# Fitting a nanobody to an ArsR family regulator

How does one binder accommodate charged side chains, greasy patches and exposed backbone all at once? That is the problem posed by this site on an ArsR family transcriptional regulator from Subtercola vilae. Burying its nonpolar surface is favorable, but every polar group that loses water along the way needs a new partner.

The target sequence: MTIPASEVIRAISASAESVSEIVRRTCLRSDEVSETLDELERVGCVSELSVNGDTLYRANRHQISTVTLFGGFPGTT

The starting nanobody: QVQLQESGGGLEQPGGSLRLSCATSGVVSTFLASGWYRQAPGKQRELVATFVSNGRTTYADFVEGRFTISRDNAKNTVYLQMNGLRPEDTAVYYCHALANDRSLGGYVLYWGQGTQVTVSS

All structures and outcomes here are computed predictions, plausible but untested by experiment. Residues are numbered sequentially along each chain, with no antibody numbering scheme.

At the start, the nanobody's CDR3 loop pairs with the backbone of the target's N-terminal segment. Its framework meets a helix bearing target E35, E39 and R42, while CDR1 and CDR2 reach target V43, V67, G71 and F73. Each step is compared with the baseline, the best design so far.

## CDR2 and the CDR3 strand

True or false: S53G, in CDR2, favors binding? False; it is predicted to weaken it. S53 only grazes target F73, and the variant cannot be placed reliably, so contacts explain little. Glycine may make the loop too flexible.

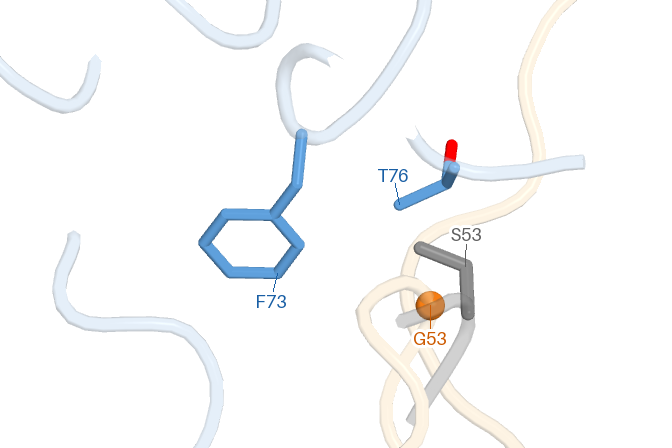
S53G with target F73 and T76; close-ups show the old side chain in gray, the new in orange and target residues in blue. Throughout, dashed lines are the polar contacts of just the one model drawn; the text counts only contacts that most of the models share.

Imagine the baseline with Y107H and Y110D in CDR3. How does its affinity compare? It is predicted to be lower. Y107 rests against target V67 and hydrogen-bonds to the backbones of target A5, S6 and T68, while Y110 lies against target T2. Smaller, more polar replacements may give up useful packing, but there is no dependable structure to check.

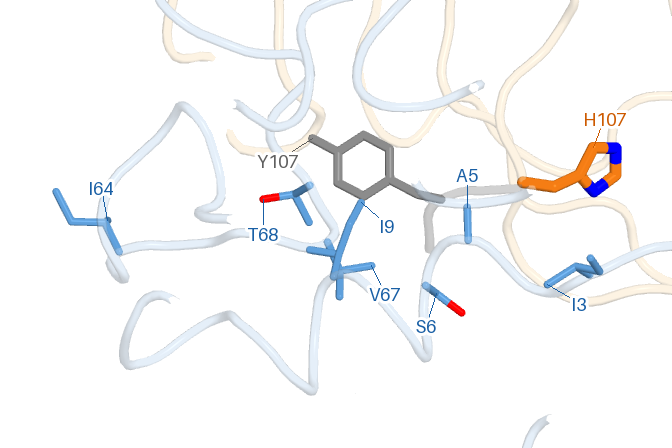
Y107H among target A5, S6, I9, V67 and T68.

Gain, loss or no change from S53T in CDR2 with G106I and Y110W in CDR3? A predicted loss. S53 and G106 only brush target F73 and S6, respectively, and Y110 contacts target T2. All three mutations add bulk, but the new arrangement is uncertain and none can be singled out.

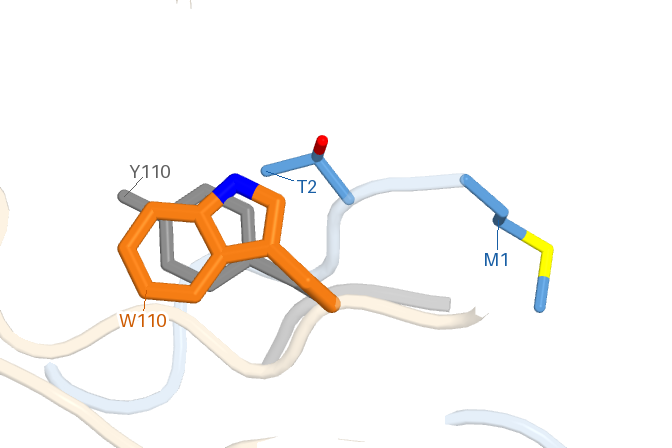
Y110W beside target M1 and T2.

Is it true that N54R, in CDR2, helps binding? No, it is expected to hurt. N54 sits against target F73. A long, charged arginine may fit poorly there, although its position cannot be predicted with confidence. The starting design remains the baseline.

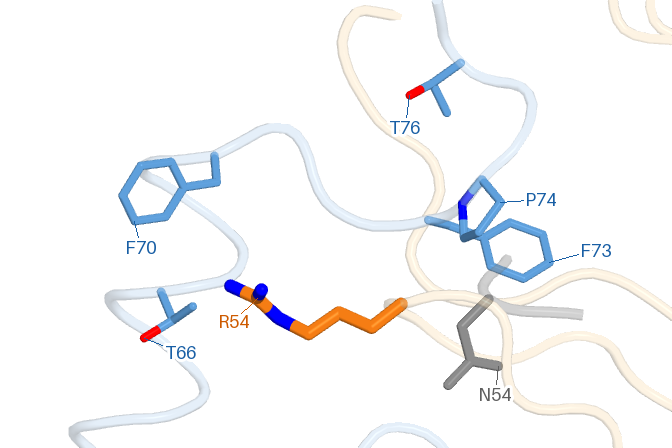
N54R with target F70, F73, P74 and T76.

## Around the target's V67 helix

Suppose the only difference is T30F, in CDR1. What happens to affinity? Predicted affinity is far higher, and this becomes the baseline. Threonine contacts target G71, whereas phenylalanine spreads across target V67, T68 and G71 as binder Y107 lets go of V67. A glycine leaves a helix surface open, which probably gives the flat ring room to settle.

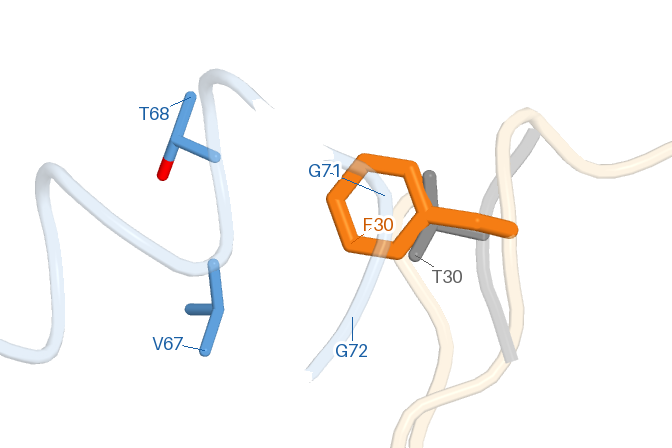
T30F with target V67, T68, G71 and G72.

Do H96Y and Y107A, both in CDR3, bring a gain, a loss or no change? A large predicted loss. In the baseline, H96 lies against target E39, while Y107 touches target I9 and hydrogen-bonds to target T68. The variant has no clear binding mode. Crowding at 96 and a cavity at 107 are both plausible causes.

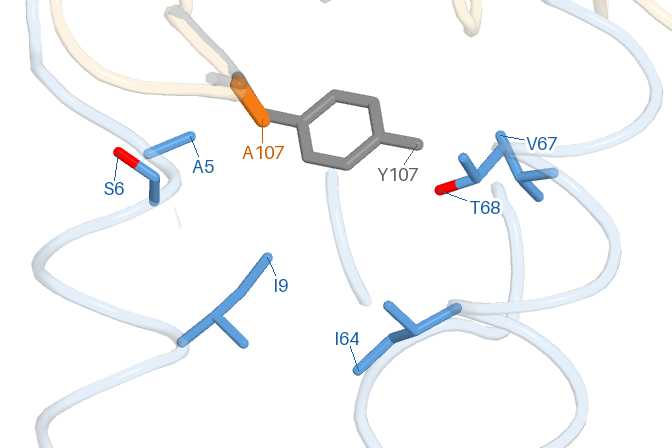
Y107A among target A5, S6, I9, V67 and T68.

True or false: the CDR2 pair T50Q and S53Y favors binding? True, by prediction, and both carry forward. Position 50 trades contact with target R42 for a hydrogen bond to target E39. Where S53 skims target G72 and F73, tyrosine lies across target V43 and V67 and hydrogen-bonds to Q63.

A ring with a polar tip seems well suited to two valines beside a glutamine, though this step cannot divide the credit. Elsewhere, the CDR1 region picks up target G75 and T76, while F30 loses target V67.

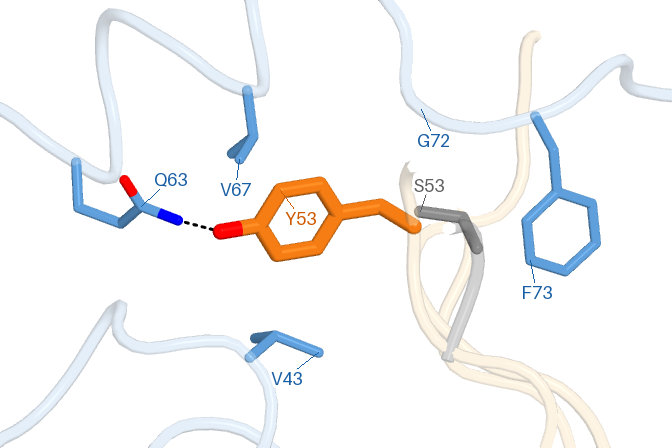
S53Y with target V43, Q63, V67, G72 and F73.

Picture the reversion Q50T together with L104R and Y107L in CDR3. How does affinity compare? It is predicted to be higher, and all three join the baseline. T50 gives up the hydrogen bond to target E39, and R104 makes only glancing contact with target T2, where leucine has nothing steady. L107 keeps the backbone bonds to target A5 and S6 but replaces tyrosine's hydrogen bonds to target T68 with packing against V67 and T68.

Leucine may suit this partly nonpolar surface better, but the whole binder also shifts. V52 meets target R42, H96 regains target E39, and N100 bonds to the backbone of target T68, while contacts with target G75 and T76 are lost.

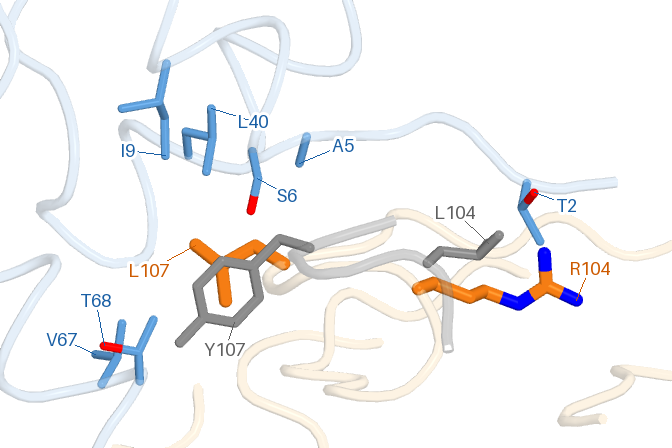
Y107L and L104R with target T2, A5, S6, V67 and T68.

## CDR3, the N-terminal strand and target E39

Gain, loss or no change from G106Q and L107V? A computed loss. Q106 merely brushes target P4 and S6, adding little over glycine. V107 keeps the backbone bonds and touches target A5, but no longer reaches target V67 and T68. Valine may be too short, although losing the flexible glycine could also matter.

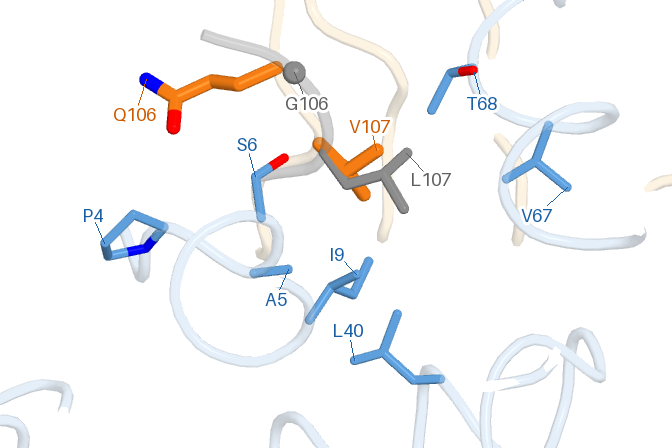
L107V and G106Q with target P4, A5, S6, V67 and T68.

True or false: H96L, at the base of CDR3, strengthens binding? False; modelled binding weakens. Histidine both lies against target E39 and hydrogen-bonds to it. Leucine keeps only the packing, and binder Y37 loses its own packing there. The likely cost is covering a carboxylate while removing one of its polar partners.

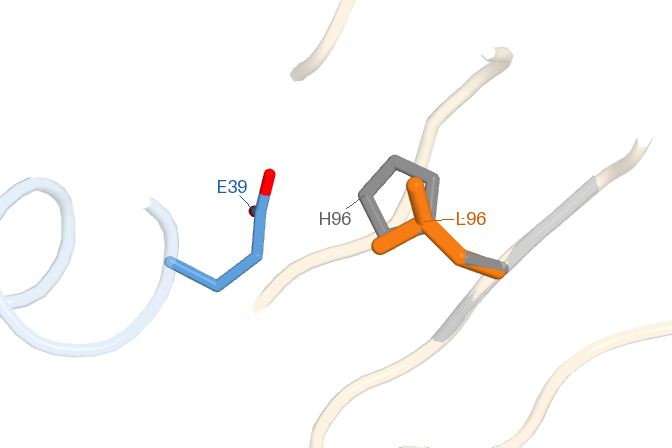
H96L beside target E39.

Imagine G105R and Y110N in CDR3. Where does affinity land? Far lower, in the prediction. G105 lightly touches target S6 and R10, whereas arginine finds no lasting partner. N110 stays against target T2 and even adds a hydrogen bond. Binder Y37 and N100 lose packing against target E39 and T68, respectively, but the contacts do not readily explain so large a drop.

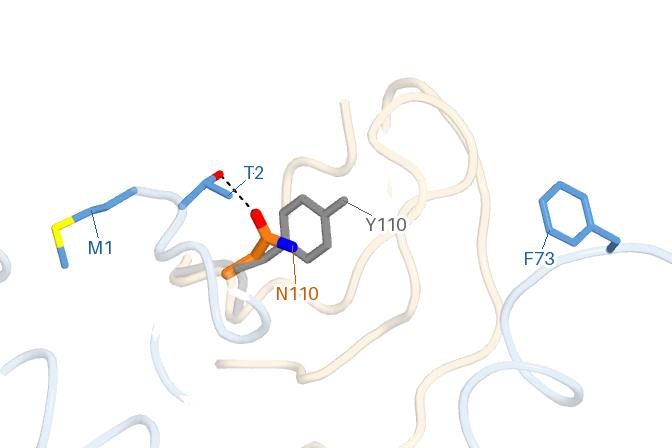
Y110N with target M1, T2 and F73.

## The surface from target V43 to F73

Is it gain, loss or no change when the reversions Y53S and L107Y accompany N100D in CDR3? A large predicted loss. S53 gives up target V43, V67 and Q63, and Y107 exchanges leucine's packing for hydrogen bonds to target T68. N100 lies along target T68, G71 and G72 and bonds to the backbones of T68 and F73, yet aspartate holds none of these in the shifted complex. A negative charge may sit badly near backbone carbonyls, though any of the three mutations could contribute.

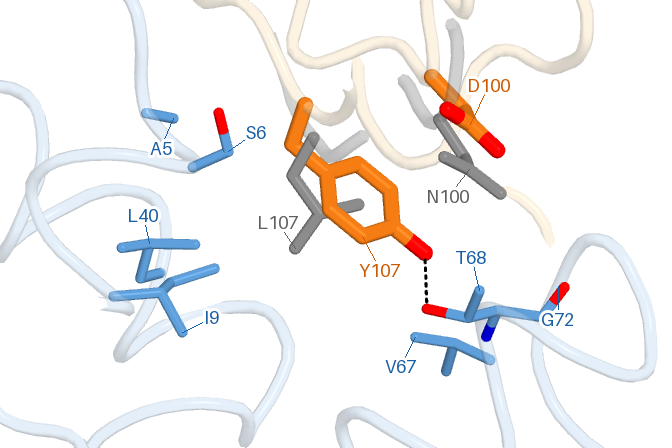
L107Y and N100D with target A5, S6, V67, T68 and G72.

Is it true that V52F and Y53R in CDR2, with G105H in CDR3, favor binding? No; predicted binding is much weaker. F52 keeps valine's contacts with target R42 and V43, and H105 finds no stable partner. R53 leaves the tyrosine's patch to bond with the backbone of target G71. The binder moves, breaking the hydrogen bonds from R56 to target R42 and from H96 to target E39. This fits a role for the ring at 53 without isolating it.

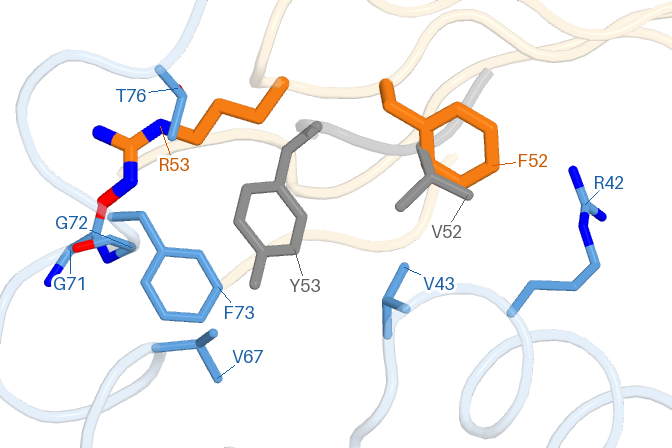
Y53R and V52F with target R42, V43, V67 and G71.

Consider F30D alone, in CDR1. How does affinity compare? It is predicted to be roughly unchanged, so the baseline keeps F30. By now the ring rests only on target G71, and aspartate contacts target F73 instead. Phenylalanine's early advantage may have faded as Y53 and L107 came to cover target V67 and T68. A residue's value can depend on the mutations made after it.

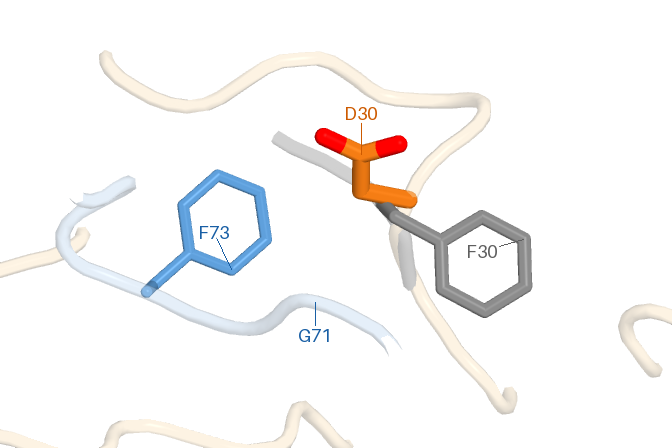
F30D with target G71 and F73.

## Between the target's strand and charged helix

Gain, loss or no change from R102N and L109I in CDR3? A modelled loss. R102 shares a backbone hydrogen bond with target F73 that N102 lacks. I109 preserves leucine's backbone bond to target I3 and its contacts with target T36 and E39. The binder shifts, however, and W111 loses target E35. Either a changed loop shape or isoleucine's branching could be responsible.

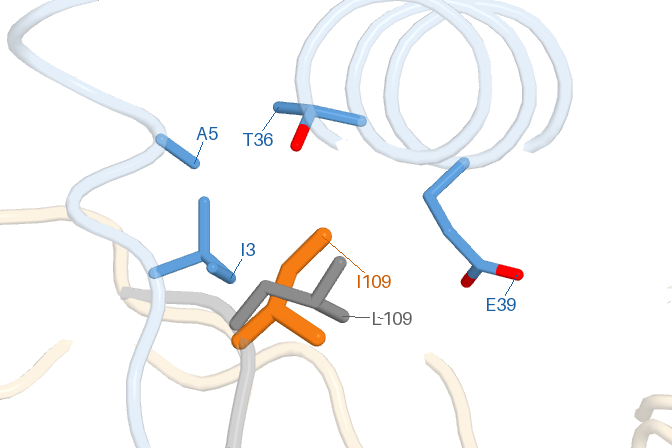
L109I with target I3, A5, T36 and E39.

True or false: L98S, G105N and L109Y, all in CDR3, favor binding? False; they are predicted to weaken it greatly. L98 normally nestles against target L40 and V43, and L109 against target T36 and E39, while G105 is peripheral. No reliable complex emerges. Serine may leave a nonpolar gap, and tyrosine may overfill its space.

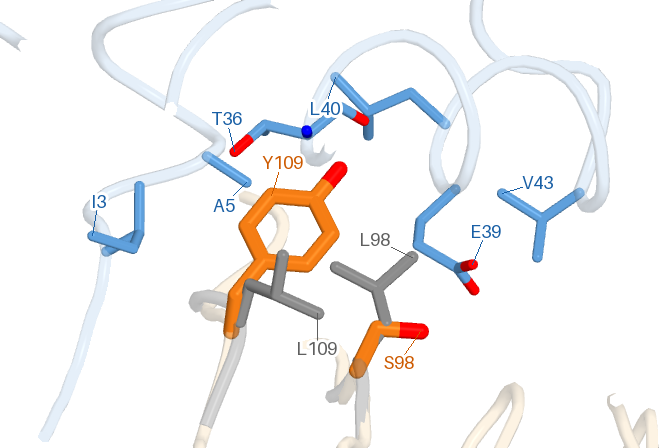
L109Y and L98S overlaid on the baseline's pose, with target I3, T36, E39, L40 and V43.

Imagine T50E in CDR2 with L109M in CDR3. What becomes of affinity? It is expected to fall sharply. T50 only skirts target E39 and R42. Glutamate forms a salt bridge with that arginine but also brings its negative charge close to E39. M109 keeps leucine's contacts, yet the binder shifts and Y37 loses its hold on target E39. Repulsion outweighing the salt bridge is a reasonable reading, though methionine may share the blame.

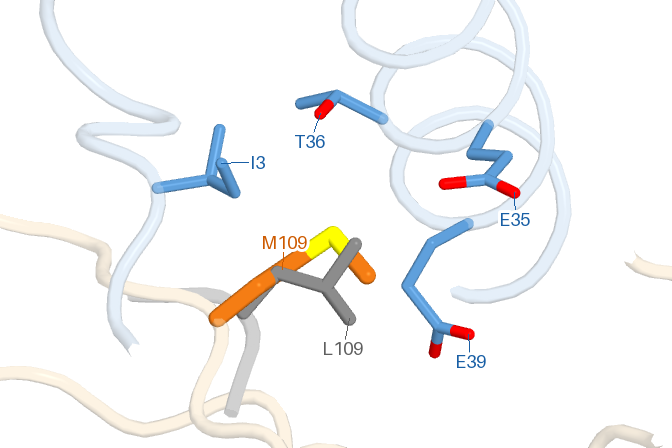
L109M with target I3, E35, T36 and E39.

Gain, loss or no change from V52Q in CDR2 with V108F and L109W in CDR3? A large predicted loss. Q52 leaves target R42 and V43, and F108 loses valine's contact with target T2. W109 ends up by target V67, T68, G71 and F73, without the backbone bond to target I3. The repositioned framework also loses its bonds to target E35 and E39. The larger rings may be incompatible with the original strand pairing.

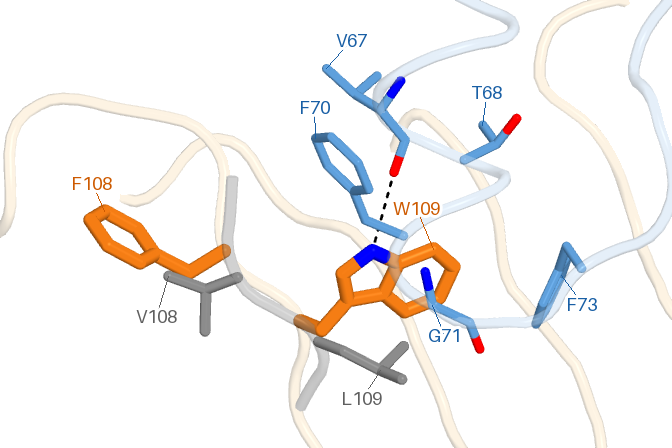
L109W and V108F with target V67, T68, G71 and F73, the baseline overlaid on the variant's pose.

## What this target wants from a binder

The best design carries T30F, S53Y, L104R and Y107L, with position 50 back at threonine. It is predicted to bind far better than the start, and its interface is modelled with confidence.

Its sequence: QVQLQESGGGLEQPGGSLRLSCATSGVVSFFLASGWYRQAPGKQRELVATFVYNGRTTYADFVEGRFTISRDNAKNTVYLQMNGLRPEDTAVYYCHALANDRSRGGLVLYWGQGTQVTVSS

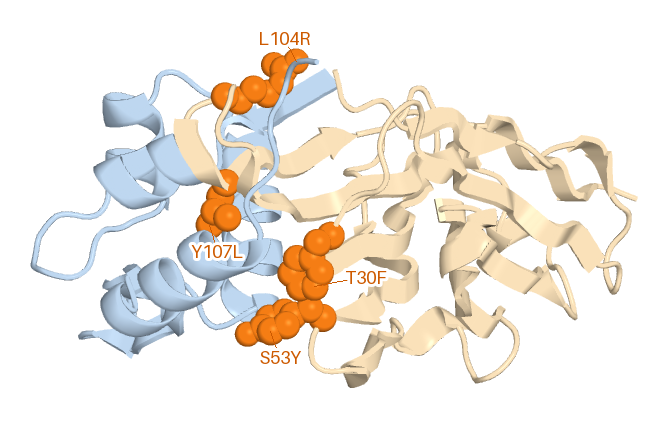
The whole final complex, with the target in pale blue, the binder in pale orange and side chains that differ from the start as orange spheres.

The predictions favor backbone pairing between binder positions 107, 109 and 111 and the target's N-terminal segment, supported by medium-sized nonpolar side chains. Leucine at 107 reaches target V67 and T68, at 98 it covers target L40 and V43, and at 109 it fits against target T36 and E39. Tyrosine at 53 spans target V43 and V67 while bonding to Q63, and a neutral asparagine at 100 follows the backbone toward target F73. These preferences are inferred from combined mutations.

Around target E39, the predictions favor hydrogen-bonding partners, namely binder H96 and Y37, with a small, uncharged residue at 50. Binder R45 supplies the countercharge for target E35. Phenylalanine at 30 helps greatly in the starting design but appears replaceable in the final one, and R104 has no demonstrated role of its own.

The predictions argue against placing an acid near target E39 or swapping its histidine partner for a hydrocarbon. More tentatively, they disfavor shrinking binder positions 53, 98 and 107, or putting large rings at 108 and 109.